The surface that this binder covered was mostly helical, a stretch of aromatic and aliphatic side chains interspersed with charged ones. It belonged to heptaprenyl diphosphate synthase component II from Staphylococcus.

The target sequence, possibly a single domain of that protein, was: MSKLNMNNEIKKVEKRIEQAIISKDPTLEAAAKHLFTSGGKRVRPAFAILSGQFGETESEDVYRVAVALELIHMATLVHDDVIDKSDRRRGRLTISKKWDQSTAILTGNFLLALGLEYISYIEDNRVHKVISHSIVDVCKGELFQFQDQFNSNSNYY

The starting design, a 65-residue minibinder with three helices, was: NVRQEVAEEALRVATILAFDPSEEADDAAAEFITDLVNKINNGDITDEETAQRLSDFAEYLLAQM

Here is the predicted structure of the unmutated complex.
């Protein structure tokens, strides 16, 4: 396994996100960029990159996953701010406050749609199975972390 | 094997954190790293390269917090 510089990999993911949110609708693009440029620790891309290292996943699929999951995360932030009627996030006005509620809803939908489109580009079926199963677990309210997965698999044999 | 288990769990964490806005991402990441370090120290993860890469990842995440 090759050593990876996580900071460099995150920068590659950020560049891909920046290009993904470009839109012919200047309001959607501006609103998505407003959230994207407000910062973020990129924890989801970091975990996706780690997964690719150990799973020996093809580089393009790793970036597709990392981009997809960060876009979906951004969509949830936008929609949550609408539901919670929040005025600020990360020291900035929310999209609802800076534009309006309709723009915020549409921007969240746009980000979610982009995330789903990136998932559709993933070629590795192992990746699809893990993502799909994990989404089912979210819906069940099951967050069985690292401990359960390691203990189950390592102790069974 | 341990490498495949790490790969699956890391992707699972990334996915859960992306779809569940109620999860505090920094806290979940910190808990994942803490549990990982404990398993390494307890000898549950015996492959030295795997342990070192996970420790490096833990340091990276902590630096982001």
């Amino acid at each position: 396994m090759s050593k990876l510089n996580m900071n460099n990999e995150i920068k590659k993911v950020e560049k891909r996100i920046e290009q993904a949110i470009i839109s012919k609708d200047p309001t959607l693009e501006a609103a998505a960029k407003h959230l994207f440029t407000s910062g973020g620790k990129r924890v989801r891309p970091a975990f996706a990159i780690l997964s690719g290292q150990f799973g020996e996943t093809e580089s393009e699929d790793v970036y597709r996953v990392a981009v997809a999951l960060e876009l979906i995360h951004m969509a949830t932030l936008v929609h949550d701010d609408v539901i919670d009627k929040s005025d600020r996030r990360r020291g900035r006005l929310t999209i609802s406050k800076k534009w309006d509620q309709s723009t915020a809803i549409l921007t969240g939908n746009f980000l979610l749609a982009l995330g789903l489109e990136y998932i559709s580009y993933i070629e590795d079926n192992r990746v699809h199975k893990v993502i799909s199963h994990s989404i089912v677990d979210v819906c069940k309210g099951e967050l069985f972390q690292f401990q359960d997965q390691f203990n189950s698999n390592s102790n069974y044999y | 094997n341990v490498r495949q288990e790490v790969a699956e769990e890391a992707l699972r964490v990334a996915t859960i954190l992306a779809f569940d806005p109620s999860e505090e991402a920094d806290d979940a990441a910190a808990e994942f790293i803490t549990d990982l370090v404990n398993k390494i120290n307890n000898g549950d993860i015996t492959d030295e390269e795997t342990a070192q890469r996970l420790s490096d990842f833990a340091e990276y995440l902590l630096a982001q917090m």

Every structure and outcome here reflects a computed view of the interface, and none was measured in a lab.

In the starting model, binder helix 1 ran from target F54, past F47, to I131 and V138. Helix 2 met target K41 and F47, and helix 3 lay against target M6, F47, L50 and F54. Each trial made one edit to the running best, initially this design.

We began near the end of binder helix 3 with Q64N, a variant predicted to bind the target worse. Both amides only grazed target K41, but with the shorter one, the salt bridge between binder D26 and that lysine disappeared. The cost may therefore have been indirect, and the edit was dropped.

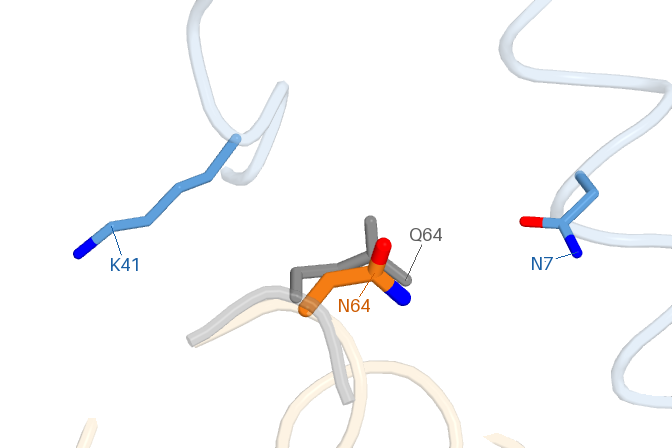
Binder edit Q64N is shown with target N7 and K41; in the close-ups, the old side chain is gray, the new one orange and target residues blue. Only one of the repeated predictions is pictured each time, with dashes for its possible hydrogen bonds; only those that persist from model to model count as bonds in the text.

Our calculations indicated that E9K, in binder helix 1, was neutral toward complex formation. Neither side chain held a lasting contact with the target, which probably explained why even a charge reversal went unnoticed. The glutamate stayed.

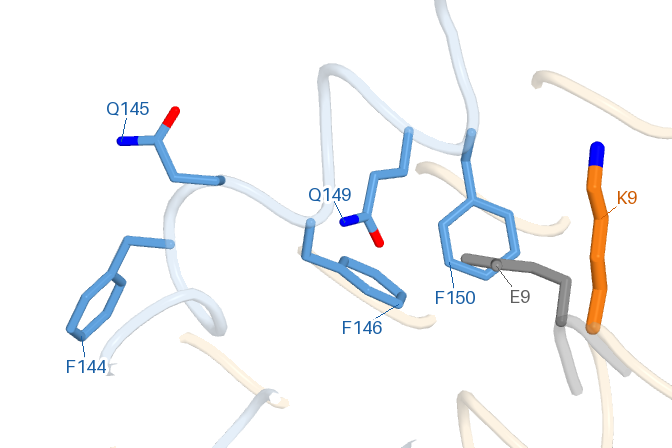
Binder edit E9K is shown with target F144, Q145, F146, Q149 and F150.

The modeled complex suggested that I16L, further along that helix, left binding about where the running best had it. Both isomers rested against target V138, and binder F19 now reached that valine too, without evident benefit. Either hydrophobic shape seemed to serve, and isoleucine was retained.

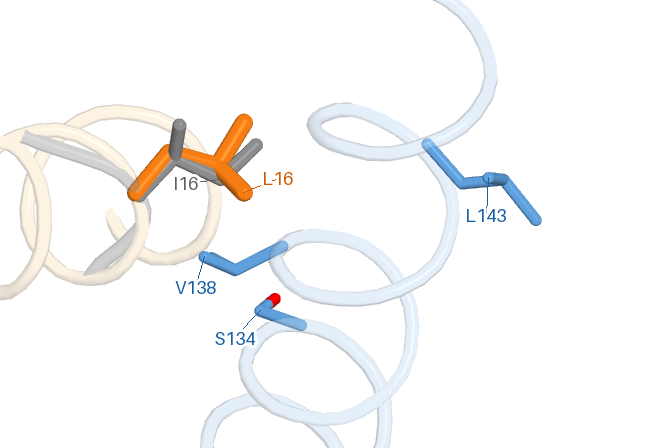
Binder edit I16L is shown with target S134, V138 and L143.

Then came D26Q in binder helix 2: a worse binder, by prediction. The aspartate had formed a salt bridge with target K41, whereas the uncharged glutamine merely brushed target R44. Binder P21 also left target D80, and new contacts elsewhere did not compensate. Together with Q64N, this suggested that the charge pair mattered. The aspartate remained.

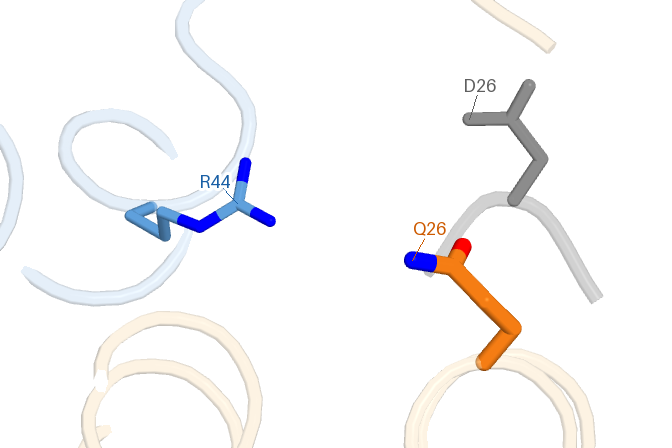
Binder edit D26Q is shown with target R44, the old binder superimposed on the new pose.

The K39H variant, also in helix 2, was expected to bind about equally well. Neither lysine nor histidine engaged the target consistently, so there was apparently little to gain or lose, and the running best stood.

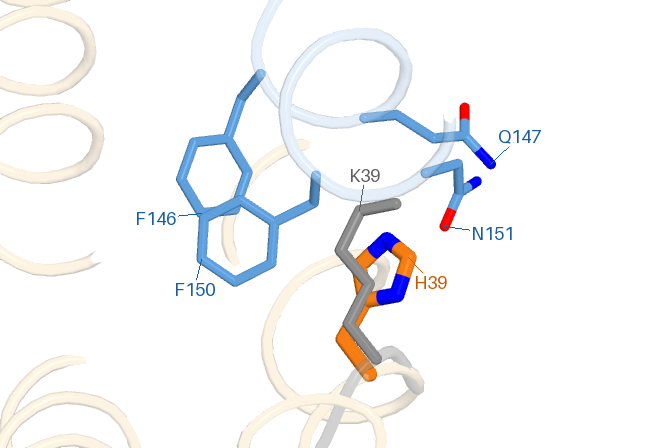
Binder edit K39H is shown with target F146, Q147, F150 and N151.

For L54Y in binder helix 3, our calculations indicated that complex formation was strongly disfavored. Leucine had nestled against target L50 and F54; tyrosine kept only F54. Helix 1 suffered too, with binder A7 losing its backbone hydrogen bond to target S51. A larger ring with a polar tip probably fitted this greasy patch poorly, and it was rejected.

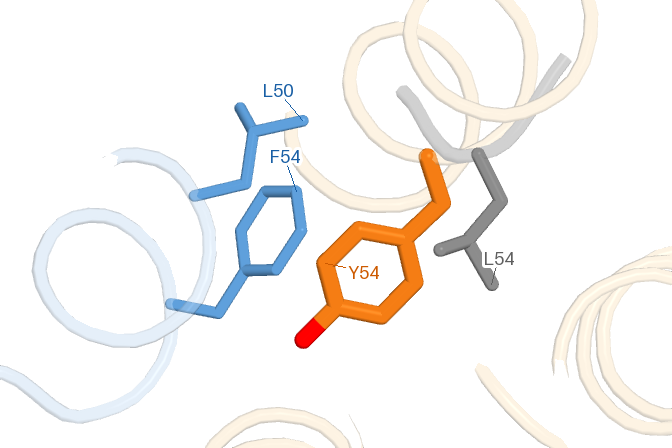
Binder edit L54Y is shown with target L50 and F54.

The modeled complex suggested that V6T, early in binder helix 1, greatly loosened binding relative to the running best. Both residues touched target F54, and the few contact changes elsewhere did not readily explain so large a loss. Threonine resembles valine but trades a methyl for a hydroxyl, which may have been costly to bury against an aromatic ring. Valine stayed.

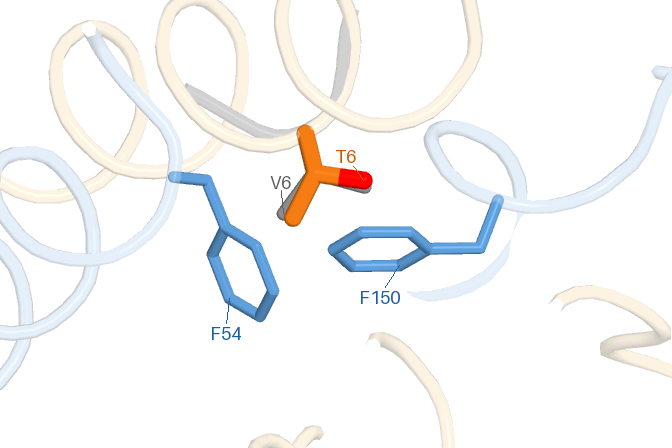
Binder edit V6T is shown with target F54 and F150.

Next was L61F in binder helix 3: a far worse binder, as computed. Leucine had leaned on target F47, and phenylalanine kept that contact while adding target V43. The contacts alone did not explain the result, though the rigid ring may have crowded the site. The edit was discarded.

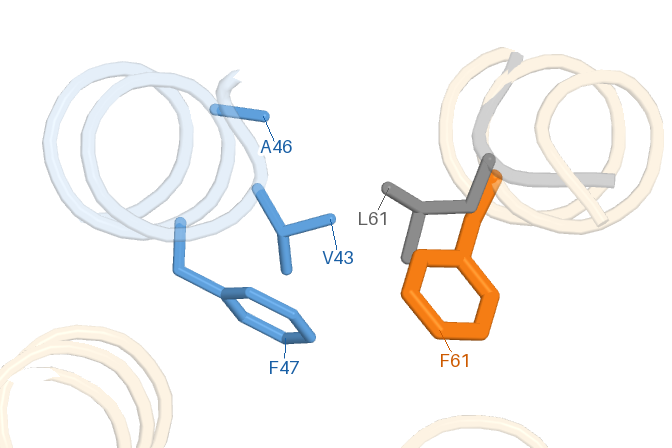
Binder edit L61F is shown with target V43, A46 and F47.

The A14W variant, in helix 1, was predicted to bind worse. Alanine had sat against target R44 and F47, and tryptophan reached V43 as well. But the binder shifted, gaining hydrogen bonds at its N terminus while losing the one from its A7 to target S51. The indole apparently needed more room than the site offered, and it was not kept.

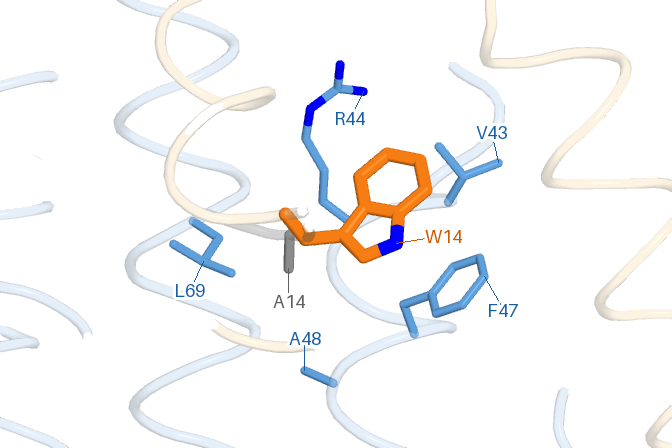
Binder edit A14W is shown with target V43, R44, F47, A48 and L69.

Our calculations indicated that E23R, early in binder helix 2, favored complex formation. The glutamate had no stable partner on the target. Arginine made a hydrogen bond to the backbone of target G141 and lay against L143, while binder A25 picked up target V43. Its long chain and hydrogen-donating tip plausibly suited both a nonpolar neighbor and a backbone carbonyl. This became the running best.

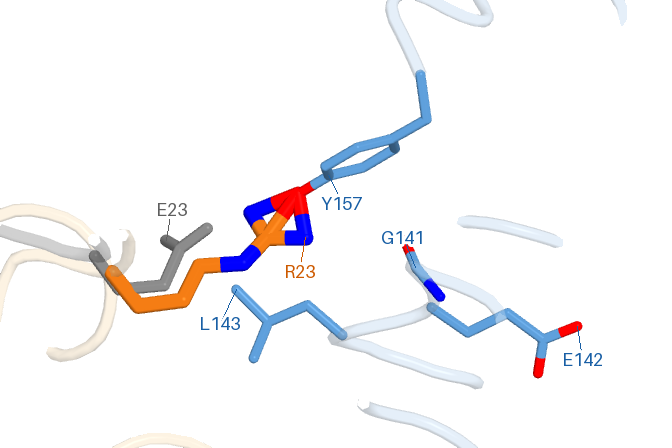
Binder edit E23R is shown with target G141, E142, L143 and Y157.

Against that design, the modeled complex suggested that A10I in helix 1 loosened binding. Isoleucine kept alanine's contacts with target F47, L50 and S51 and added F54. However, the pose moved, and binder A7 came away from target S51, hydrogen bond included. The branched side chain may have acted as a wedge, so alanine remained.

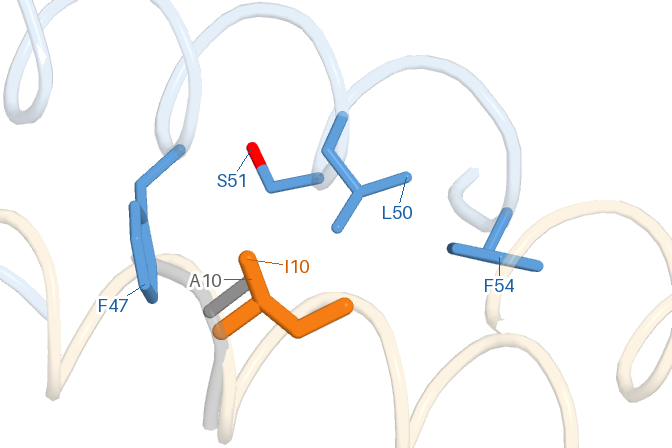
Binder edit A10I is shown with target F47, L50, S51 and F54.

Then came A18Y, near the end of binder helix 1: no real change in predicted binding. In the running best, alanine touched target L69; tyrosine met I72 instead. The binder resettled, gaining a salt bridge from its D26 to target R44 while its A14 lost contact with that arginine. Gains and losses seemed to cancel, and the edit was not carried forward.

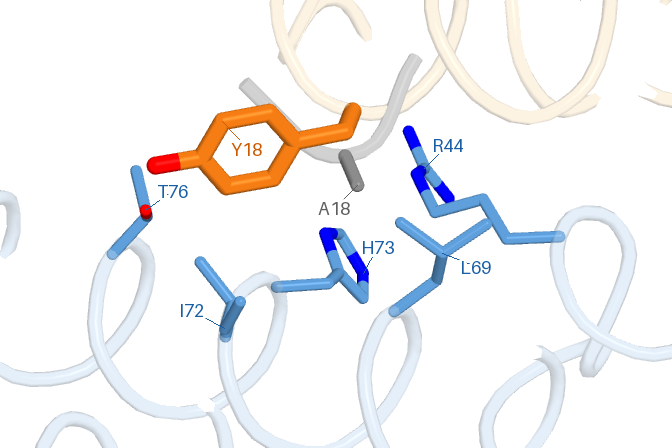
Binder edit A18Y is shown with target R44, L69, I72, H73 and T76.

The F19I variant, one position along, was expected to bind worse. Phenylalanine had spanned target I72 and I135, whereas isoleucine touched I135 and V138. Being hydrophobic was apparently not enough, and the ring's reach to I72 may have been what counted. Phenylalanine was retained.

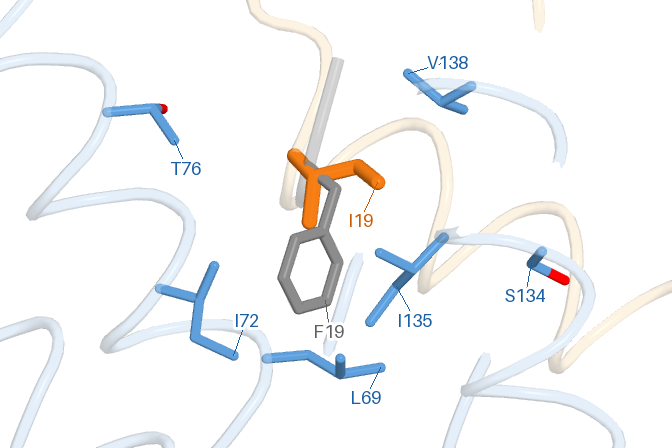
Binder edit F19I is shown with target L69, I72, T76, S134, I135 and V138.

Our calculations indicated that the binder edit A18I disfavored complex formation. Isoleucine added target R44, I72 and H73 to alanine's contact with L69, but binder F19 again lost I72. Since tyrosine had been tolerated here, size alone was an unlikely cause. Branching close to the backbone may have displaced the neighboring ring. The running best was unchanged.

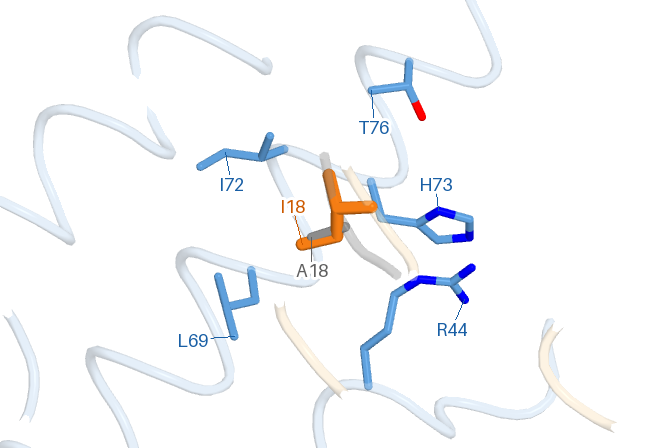
Binder edit A18I is shown with target R44, L69, I72, H73 and T76.

The modeled complex suggested that E31D, in binder helix 2, did not appreciably change binding. Glutamate had rested on target F144, which the shorter aspartate hardly reached. With the charge preserved, that contact seemed to count for little, and glutamate stayed.

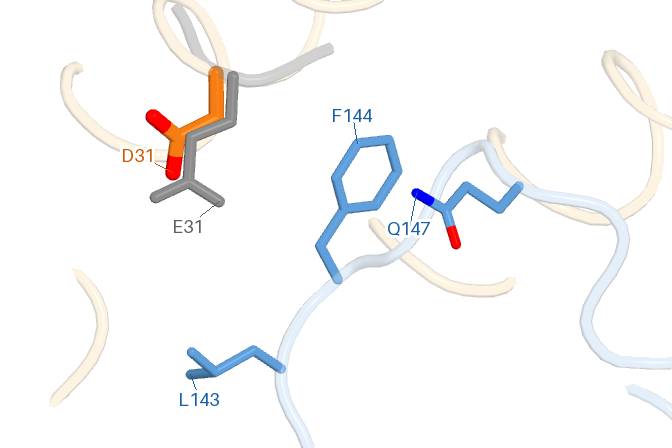
Binder edit E31D is shown with target L143, F144 and Q147.

Back in helix 1 came A14G: a better binder, by prediction. Alanine had pressed on target R44 and F47, while glycine only skimmed them and L69. The pose shifted, bringing binder L17 onto target F47 and binder A18 onto target I72, and giving binder D20 a backbone hydrogen bond to target R44, though a few other contacts were lost. Glycine usually destabilizes helices, but removing the methyl perhaps let this one seat better, a reading that also fitted the tryptophan result. The edit joined E23R in the running best.

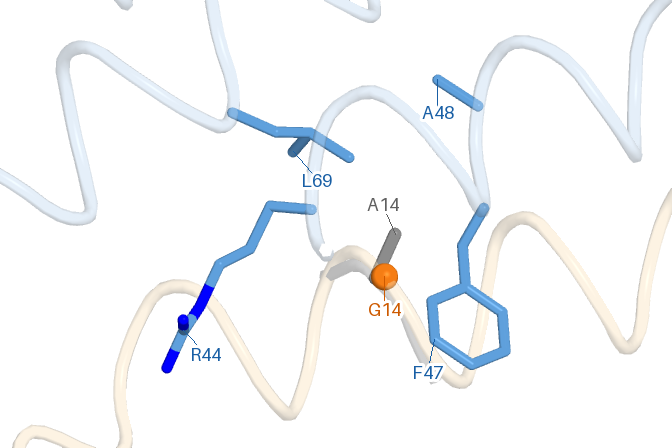
Binder edit A14G is shown with target R44, F47, A48 and L69.

The D20N variant, in the loop after binder helix 1, was computed to bind about equally well. Asparagine gave up the backbone hydrogen bond to target R44 and lightly touched target V138 and E142. New contacts elsewhere, including binder A29 with target F47, may have offset the loss. The edit was left out.

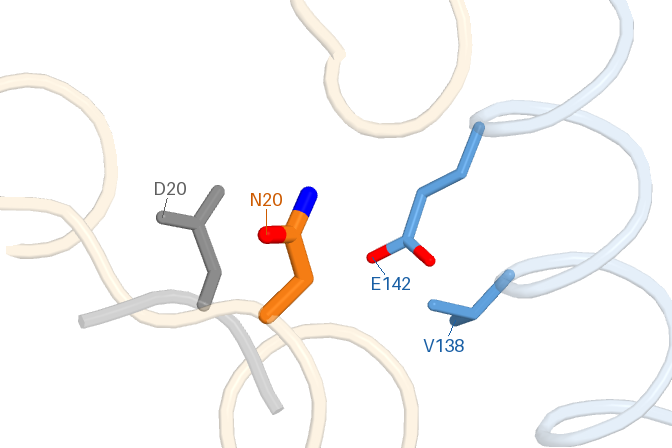
Binder edit D20N is shown with target V138 and E142.

The best design overall was thus A14G/E23R. It was predicted to bind far better than the starting design, and its interface was modeled with confidence.

Its sequence was: NVRQEVAEEALRVGTILAFDPSREADDAAAEFITDLVNKINNGDITDEETAQRLSDFAEYLLAQM

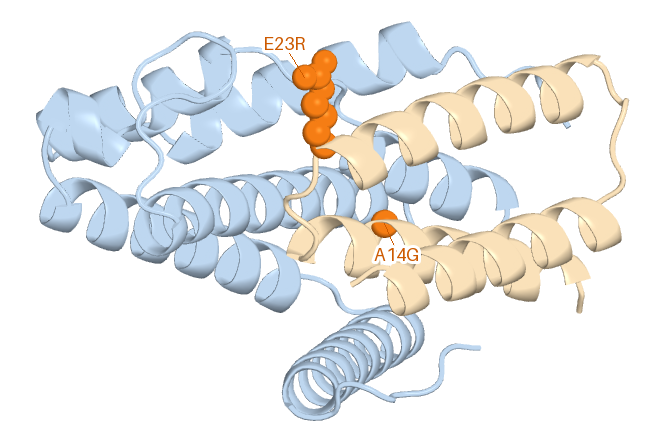
The whole final complex is shown with the target pale blue, the binder pale orange and the A14G/E23R changes as orange spheres.

So what did this target want from a binder? The predictions favored a closely seated, largely hydrophobic helix 1. That meant nonpolar valine at binder position 6 against target F54, small residues at binder positions 10 and 14, and phenylalanine at binder position 19 reaching target I72 and I135. Binder position 16 accepted isoleucine or leucine. Binder A7, L11, T15 and L17 also lined the interface but were never varied. In helix 3, leucine was strongly preferred to the aromatics tried at positions 54 and 61.

Around that core, the predictions favored an acid at binder position 26, paired with target K41 at first and R44 in the end. They also favored arginine at binder position 23, although its new contacts did not persist in the final model. The things to avoid, on this computed evidence, were a hydroxyl at binder position 6, bulk at 10 and 14, isoleucine at 18 or 19, and loss of the charge at 26. Several enlarged side chains touched more of the target yet fared worse, so the fit of the whole binder appeared to matter more than the reach of any one residue.